Scientist: The target is a MarR family transcriptional regulator from Methanomicrobiales: MYDLVSFVGRGGVRRRVIKGLIKPNSPTDLAKQLDIERSTVSRVILELAEKGLVECLTPDSRMGRYYRTTEIGRKVIDVIEGKGE

The starting nanobody, numbered sequentially along its chain: QVQLVESGGGLVQTGDSLRLSCAASGRTFSIGDMGWFRQAPGKERELVAAITRDGGFAYYADFAKGRFTISRDNAKNMLYLRMSSLKPEDTAVYYCAAQGPKYTSWTAKNFDYWGQGTQVTVSS

Folding the sequences together gives this model.
């Protein structure tokens, strides 16, 4: 938990991406919504997925994948935003 | 603690439309995301469509895009699949499935509750 909070908290893009996946979203649409390059968003999504903070909802899809923040990812967001308590 | 019962299956012809319904009962307040899966003889069960708890986002498998519509009515505890332009390849047993309150992927093993299935047969 502490390592995950630090990992996300150090990166402004990581924070924006993990929050943007609270509802299911694709890398393409999320990049457009955040005004960030798609390659950057895709890389950050994979980093967050590796840490168990987001997950692919549609792993068997060949055309377009959707991601959503996991329960652990939501807890990390709560800690980071509660840090400004 | 949740029961799901499908209805609306049957024998139809190529090009027909059909609406599947799924009634949920029991501890329905704990139901999260829902989906429709299908399984043809000799094939693996596959996701047809999934919908988030609040109904705000729907996903469709490639074969279903443009032909099928998933929807849910949380006040009535109903899940629907409207199928149009049916093809013989759509012949399968269709299952209603639901997740508990966890946020997880829409693979079959992550669905906690399943109906008994309803047969859809599409003749040429």
């Amino acid at each position: 938990m502490y390592d995950l909070v630090s990992f996300v908290g150090r990166g402004g893009v990581r924070r924006r991406v993990i929050k943007g996946l609270i509802k299911p979203n694709s890398p393409t649409d999320l990049a457009k919504q955040l005004d960030i390059e798609r390659s950057t968003v895709s890389r950050v999504i994979l980093e967050l997925a590796e840490k168990g903070l987001v997950e692919c909802l549609t792993p068997d899809s060949r055309m377009g994948r959707y991601y959503r923040t996991t329960e652990i990812g939501r807890k990390v967001i709560d800690v980071i935003e509660g840090k400004g308590e | 603690q949740v029961q799901l019962v499908e209805s609306g299956g049957g024998l139809v012809q190529t090009g027909d439309s059909l609406r599947l319904s799924c009634a949920a009962s029991g501890r329905t307040f704990s139901i999260g995301d829902m989906g429709w899966f299908r399984q043809a003889p000799g094939k693996e069960r596959e996701l047809v469509a999934a919908i988030t708890r609040d109904g705000g986002f729907a996903y469709y498998a490639d074969f279903a895009k443009g032909r099928f519509t998933i929807s849910r009515d949380n006040a009535k505890n109903m899940l629907y699949l409207r199928m149009s332009s049916l093809k013989p390849e759509d012949t399968a047993v269709y299952y209603c499935a639901a997740q508990g309150p966890k946020y997880t992927s829409w693979t079959a093993k992550n669905f906690d509750y399943w109906g008994q299935g309803t047969q859809v047969t599409v003749s040429s």

All structures and binding outcomes here are computed predictions, and none has been measured.

Is the T104M mutant a stronger binder than the starting design?

Colleague: No, it's predicted to be equivalent, so the change is dropped. In the binder's CDR3, Thr104 hydrogen-bonds through its backbone to the target's Glu55 and Arg68. Methionine keeps both bonds, which suggests the side chain matters little.

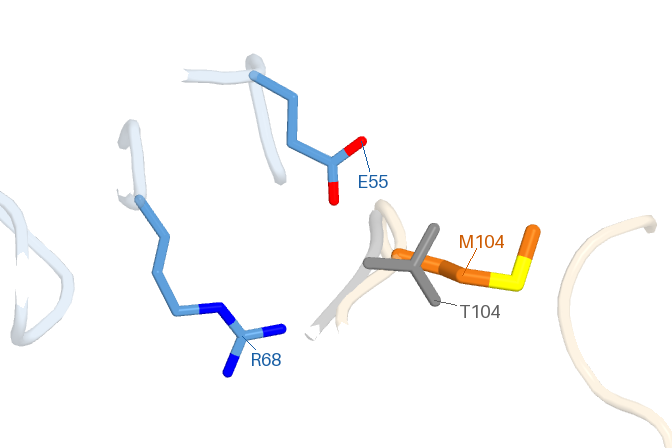
T104M beside target Glu55 and Arg68, with the old side chain gray, the new one orange and target residues blue. Only one of the repeated predictions is pictured each time, with dashes for its possible hydrogen bonds; the text goes by what most predictions agree on, which may be fewer bonds.

Scientist: Tell me plainly whether F57I+Y103D helps or harms binding.

Colleague: It harms predicted binding. In CDR2, Ile57 still lies against target Pro24 and Tyr66, as phenylalanine does. In CDR3, Tyr103 rests on target Arg68, Glu71 and Arg74; aspartate forms salt bridges with both arginines but leaves Glu71. The binder's Ser105 also loses its hydrogen bond to target Glu55. The new charge pairs apparently don't compensate, though either change could be responsible.

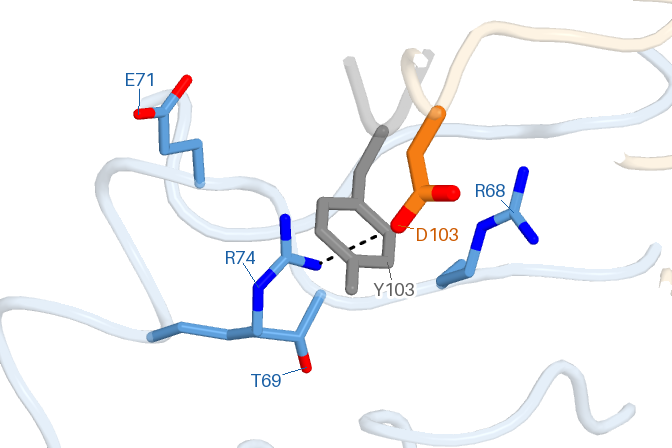
Y103D with target Arg68, Glu71 and Arg74.

Scientist: Is binding impaired by S105P?

Colleague: Not at all; it's predicted to improve, and this becomes the parent sequence. Ser105 in CDR3 hydrogen-bonds to target Glu55 and the Cys56 backbone, and touches Leu57. Proline gives up those bonds and nestles against Glu55 and Leu57. Its ring may stiffen the loop in a useful shape, enough to offset even the binder's Arg53 coming near the like-charged target Arg68.

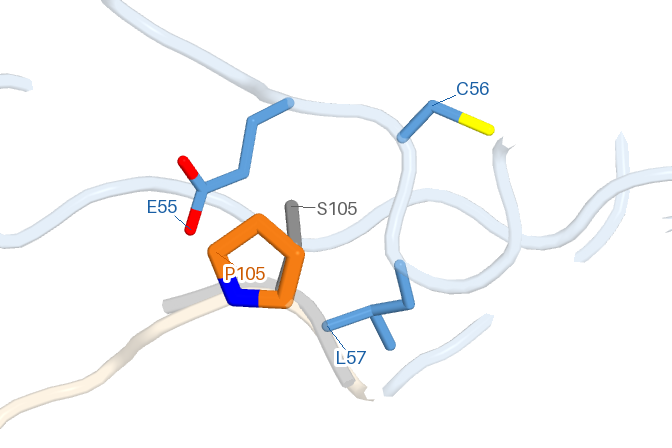
S105P with target Glu55, Cys56 and Leu57.

Scientist: Where does Q99Y stand relative to the parent sequence?

Colleague: Far behind, by prediction. Gln99 in CDR3 only grazes target Arg68, and tyrosine finds no lasting contact. Meanwhile, the binder's Tyr103 loses target Glu71, and its Thr104 loses the backbone bond to Arg68. The bulky ring probably disturbs how the loop sits.

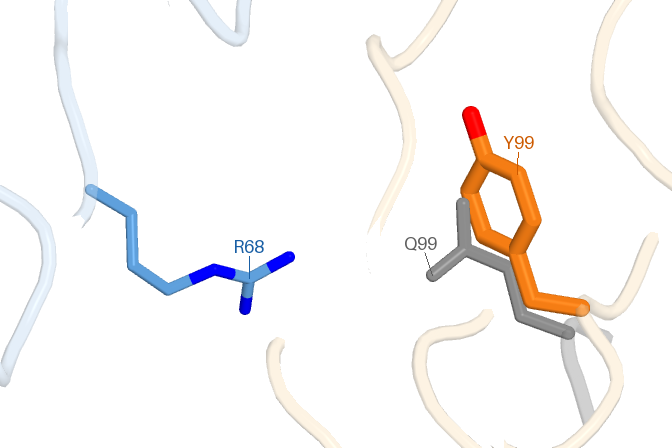
Q99Y with target Arg68.

Scientist: I'm worried D33A+F57W might wreck binding. Should I be?

Colleague: Yes, binding is predicted to worsen sharply, with no reliable placement on the target. Alanine removes the salt bridge from CDR1's Asp33 to target Arg68, while tryptophan puts a larger ring where Phe57 meets target Pro24 and Tyr66. This mutant can't separate lost charge from possible crowding.

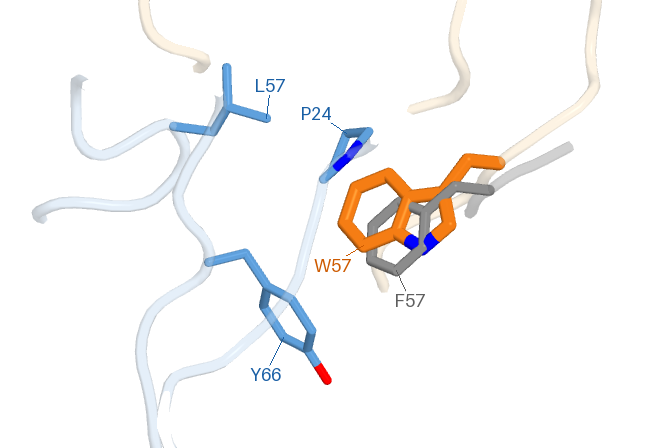
F57W with target Pro24, Leu57 and Tyr66.

Scientist: Does Y103L+T104K bind more strongly than the parent sequence?

Colleague: Yes, it's predicted to be stronger, and both changes carry forward. Leu103 keeps tyrosine's contacts with target Arg68, Glu71 and Arg74 and adds a backbone hydrogen bond to Glu71. Lys104 retains the backbone bond to Arg68, and the binder's Arg53 no longer crowds that arginine. Leucine may fit the nonpolar stems of these charged residues well, but neither change can be credited alone.

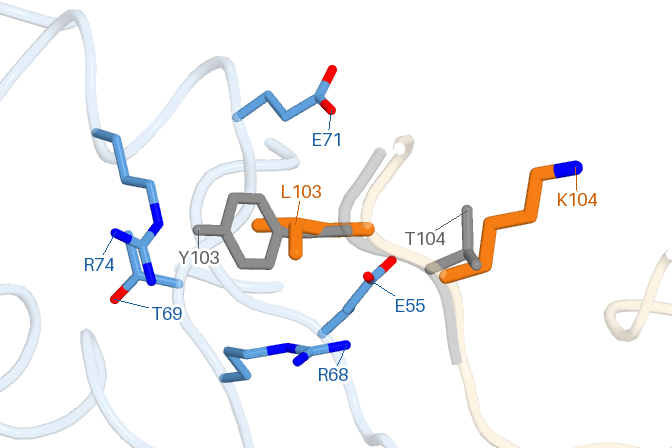
Y103L+T104K with target Glu55, Arg68, Glu71 and Arg74.

Scientist: Does W106N help or harm?

Colleague: It harms predicted binding badly, leaving no dependable docking position. Trp106 in CDR3 presses against target Leu57, and their backbones share a hydrogen bond. Asparagine could make that bond in principle, so the large hydrophobic ring is probably what holds this segment in place.

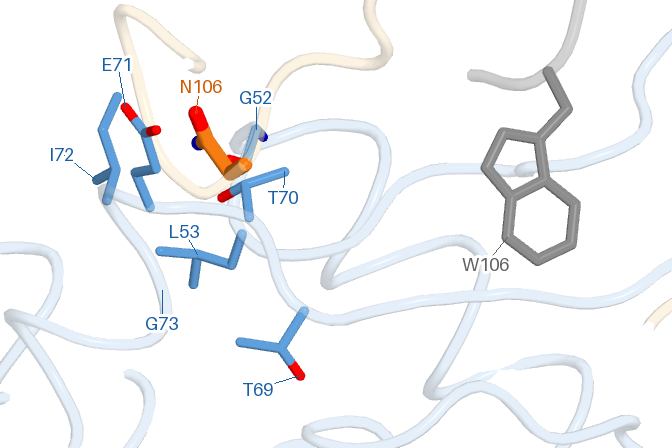
W106N overlaid on the parent's pose, with target residues including Leu53, Thr69 and Glu71.

Scientist: Does T52K+F57Y impair binding?

Colleague: Yes, severely in the prediction, which no longer settles on a complex. In the parent's CDR2, Thr52 and Phe57 both touch target Pro24, and Phe57 also meets Tyr66. Lysine brings length and positive charge near target Arg68, while tyrosine adds a hydroxyl to a largely nonpolar contact. Either might be the problem.

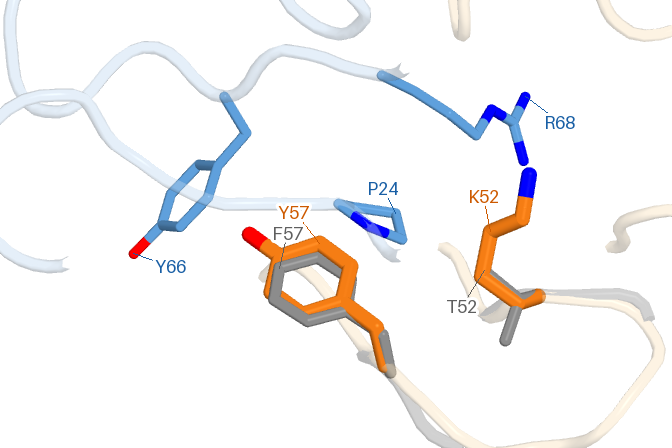
T52K+F57Y overlaid on the parent's pose, with target Pro24, Tyr66 and Arg68.

Scientist: How does P101L compare with the parent sequence?

Colleague: It's predicted to be level, so proline stays. Both residues merely brush target Glu71 from CDR3, which leaves a larger hydrophobic side chain little to gain.

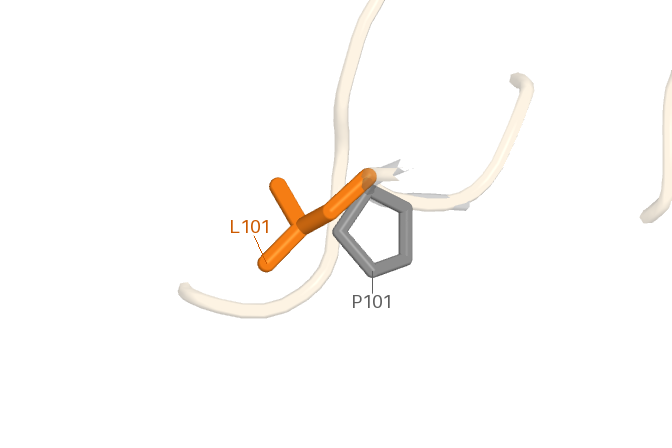
P101L, with no target residue near enough to draw.

Scientist: Should I worry about T107Y?

Colleague: Yes, binding is expected to weaken. Thr107 in CDR3 sits against target Pro59, and so does tyrosine. The binder's Trp106 even regains a contact with target Thr58, so the contacts don't explain the decline.

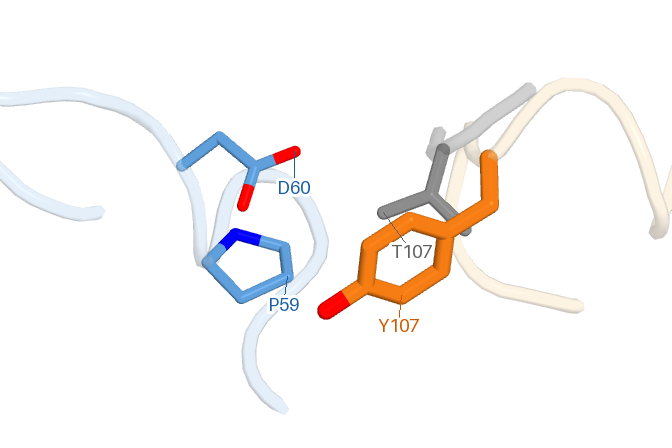
T107Y with target Pro59 and Asp60.

Scientist: Is Y59Q a stronger binder than the parent sequence?

Colleague: Yes, stronger by prediction, and it becomes the new parent. Tyr59 in CDR2 leans on target Thr58 and Tyr66. Glutamine trades Thr58 for Met63 and adds a hydrogen bond to Tyr66. The binder's Phe57 now reaches target Leu57, framework Leu47 meets target Met63, and framework Asp62 makes a backbone-to-backbone bond with target Arg62. A slimmer, polar side chain seems to let this target loop settle closer.

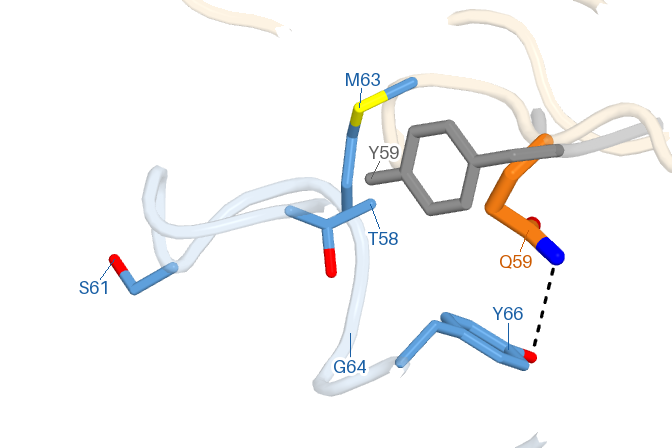
Y59Q with target Thr58, Met63 and Tyr66.

Scientist: Plainly, does I31L help or harm?

Colleague: Neither, really, according to the prediction, and it isn't kept. Neither isoleucine nor leucine at this CDR1 position stays in touch with the target, and the two are chemically much alike.

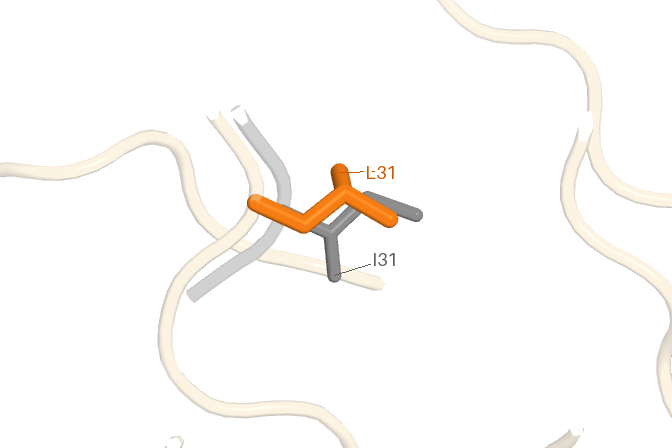
I31L, with no target residue within drawing range.

Scientist: Is binding impaired by D112N?

Colleague: No, it's predicted to be preserved, and the parent stays as it is. The change removes a negative charge from CDR3, but neither side chain has a consistent partner on the target.

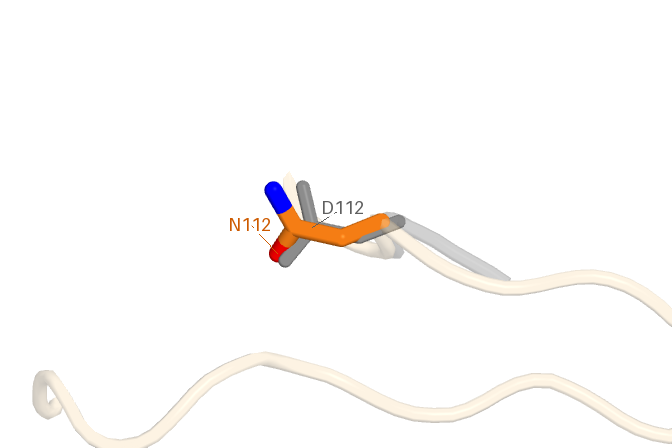
D112N, with no target residue close enough to show.

Scientist: Where does T52A+F57L stand against the parent sequence?

Colleague: Far behind in predicted binding, with no convincing bound arrangement. The binder's Thr52 only skims target Pro24 and Arg68, whereas its Phe57 spans target Pro24, Leu57 and Tyr66. Losing that flat ring is a plausible cause, but the smaller alanine could contribute too.

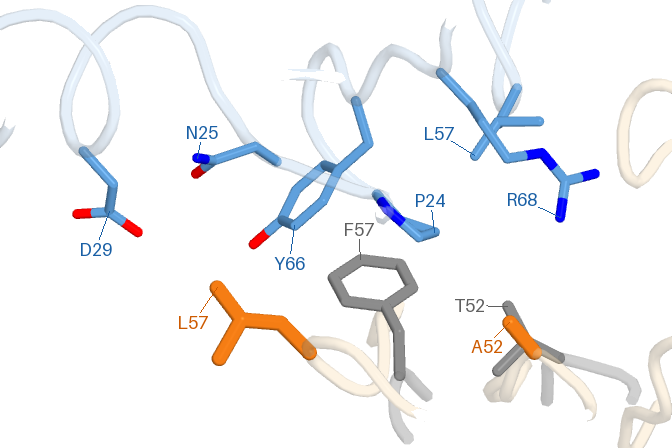
T52A+F57L with target Pro24, Leu57, Tyr66 and Arg68.

Scientist: I'm uneasy about D33W. Should I be?

Colleague: Yes, predicted binding falls steeply, and the binder's position becomes uncertain. This single change replaces Asp33's salt bridge to target Arg68 with a bulky, neutral ring. Together with the alanine-containing mutant, it suggests the negative charge matters, although tryptophan may also crowd the site.

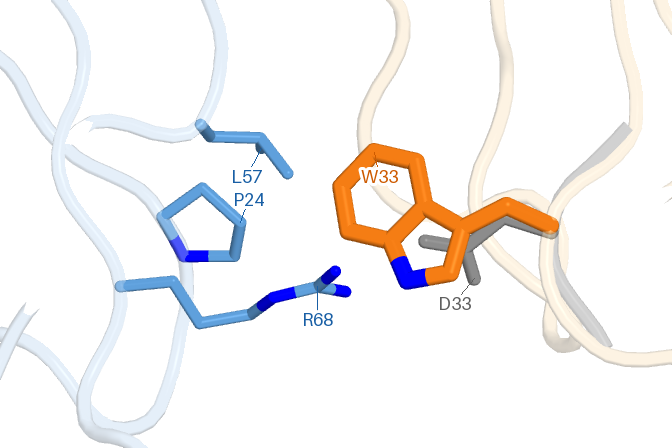
D33W overlaid on the parent's pose, with target Pro24, Leu57 and Arg68.

Scientist: Is F57I alone stronger than the parent sequence?

Colleague: No, it's predicted to be far weaker, without a trustworthy pose. Branched isoleucine probably can't match phenylalanine's flat face across target Pro24, Leu57 and Tyr66. The earlier F57I+Y103D mutant does stay docked, though also with weaker predicted binding, so the size of the penalty seems to depend on the rest of the binder.

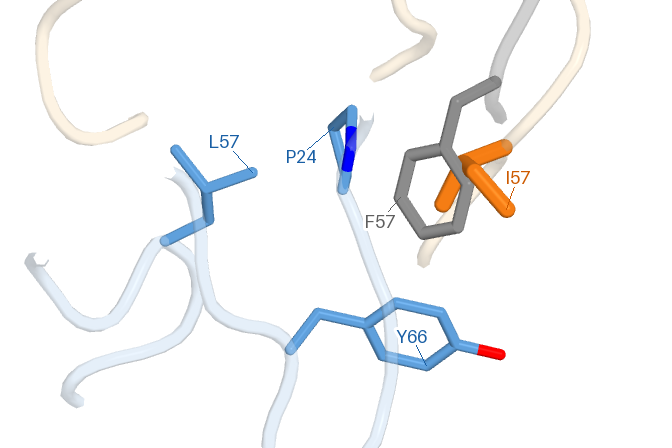
F57I with target Pro24, Leu57 and Tyr66.

Scientist: And does D33Y+F57Q help or harm?

Colleague: It harms predicted binding greatly, and no credible complex emerges. Tyr33 can't form a salt bridge with target Arg68, and polar Gln57 replaces the ring lying on target Pro24, Leu57 and Tyr66. Single changes at both positions are costly, so both may contribute here.

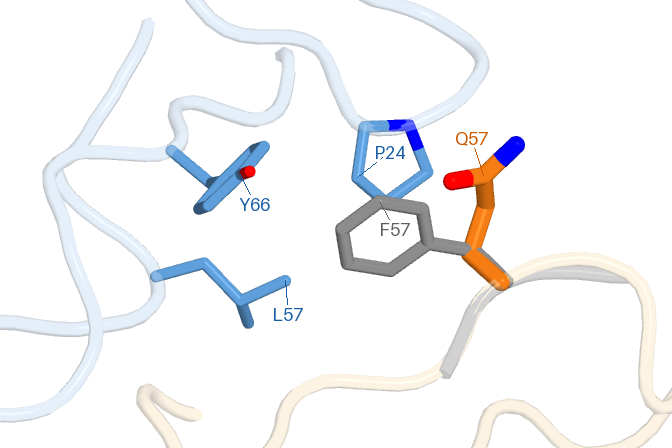
F57Q overlaid on the parent's pose, with target Pro24, Leu57 and Tyr66.

Scientist: Which design comes out best overall?

Colleague: The one carrying Y59Q+Y103L+T104K+S105P, which is predicted to bind far better than the start, with a confidently modelled interface: QVQLVESGGGLVQTGDSLRLSCAASGRTFSIGDMGWFRQAPGKERELVAAITRDGGFAQYADFAKGRFTISRDNAKNMLYLRMSSLKPEDTAVYYCAAQGPKLKPWTAKNFDYWGQGTQVTVSS

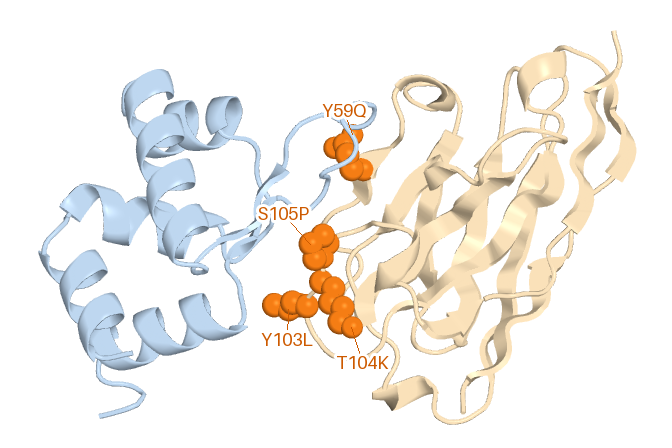
The final complex, with the target pale blue, the binder pale orange and side chains that differ from the start as orange spheres.

Scientist: So what does this target want from a binder?

Colleague: The predictions favor three anchors on the binder: an acidic Asp33 paired with target Arg68, an aromatic Phe57 across target Pro24, Leu57 and Tyr66, and a large hydrophobic Trp106 on target Leu57 and Thr58.

Around those, they favor a rigid Pro105 against target Glu55, Leu57 and Pro59, and a slender Gln59 that hydrogen-bonds to target Tyr66 and seems to let the framework reach target Arg62 and Met63. Leu103 and Lys104 are favored as a pair, with leucine lying along target Arg68, Glu71 and Arg74, and position 104 working through its backbone.

They argue against replacing the anchors or putting tyrosine at binder positions 99 or 107. Changes at Thr52 and aspartate at 103 are suspect too, though they appear only alongside changes to Phe57. The substitutions at binder positions 31, 101 and 112, which have little or no target contact, offer no predicted gain.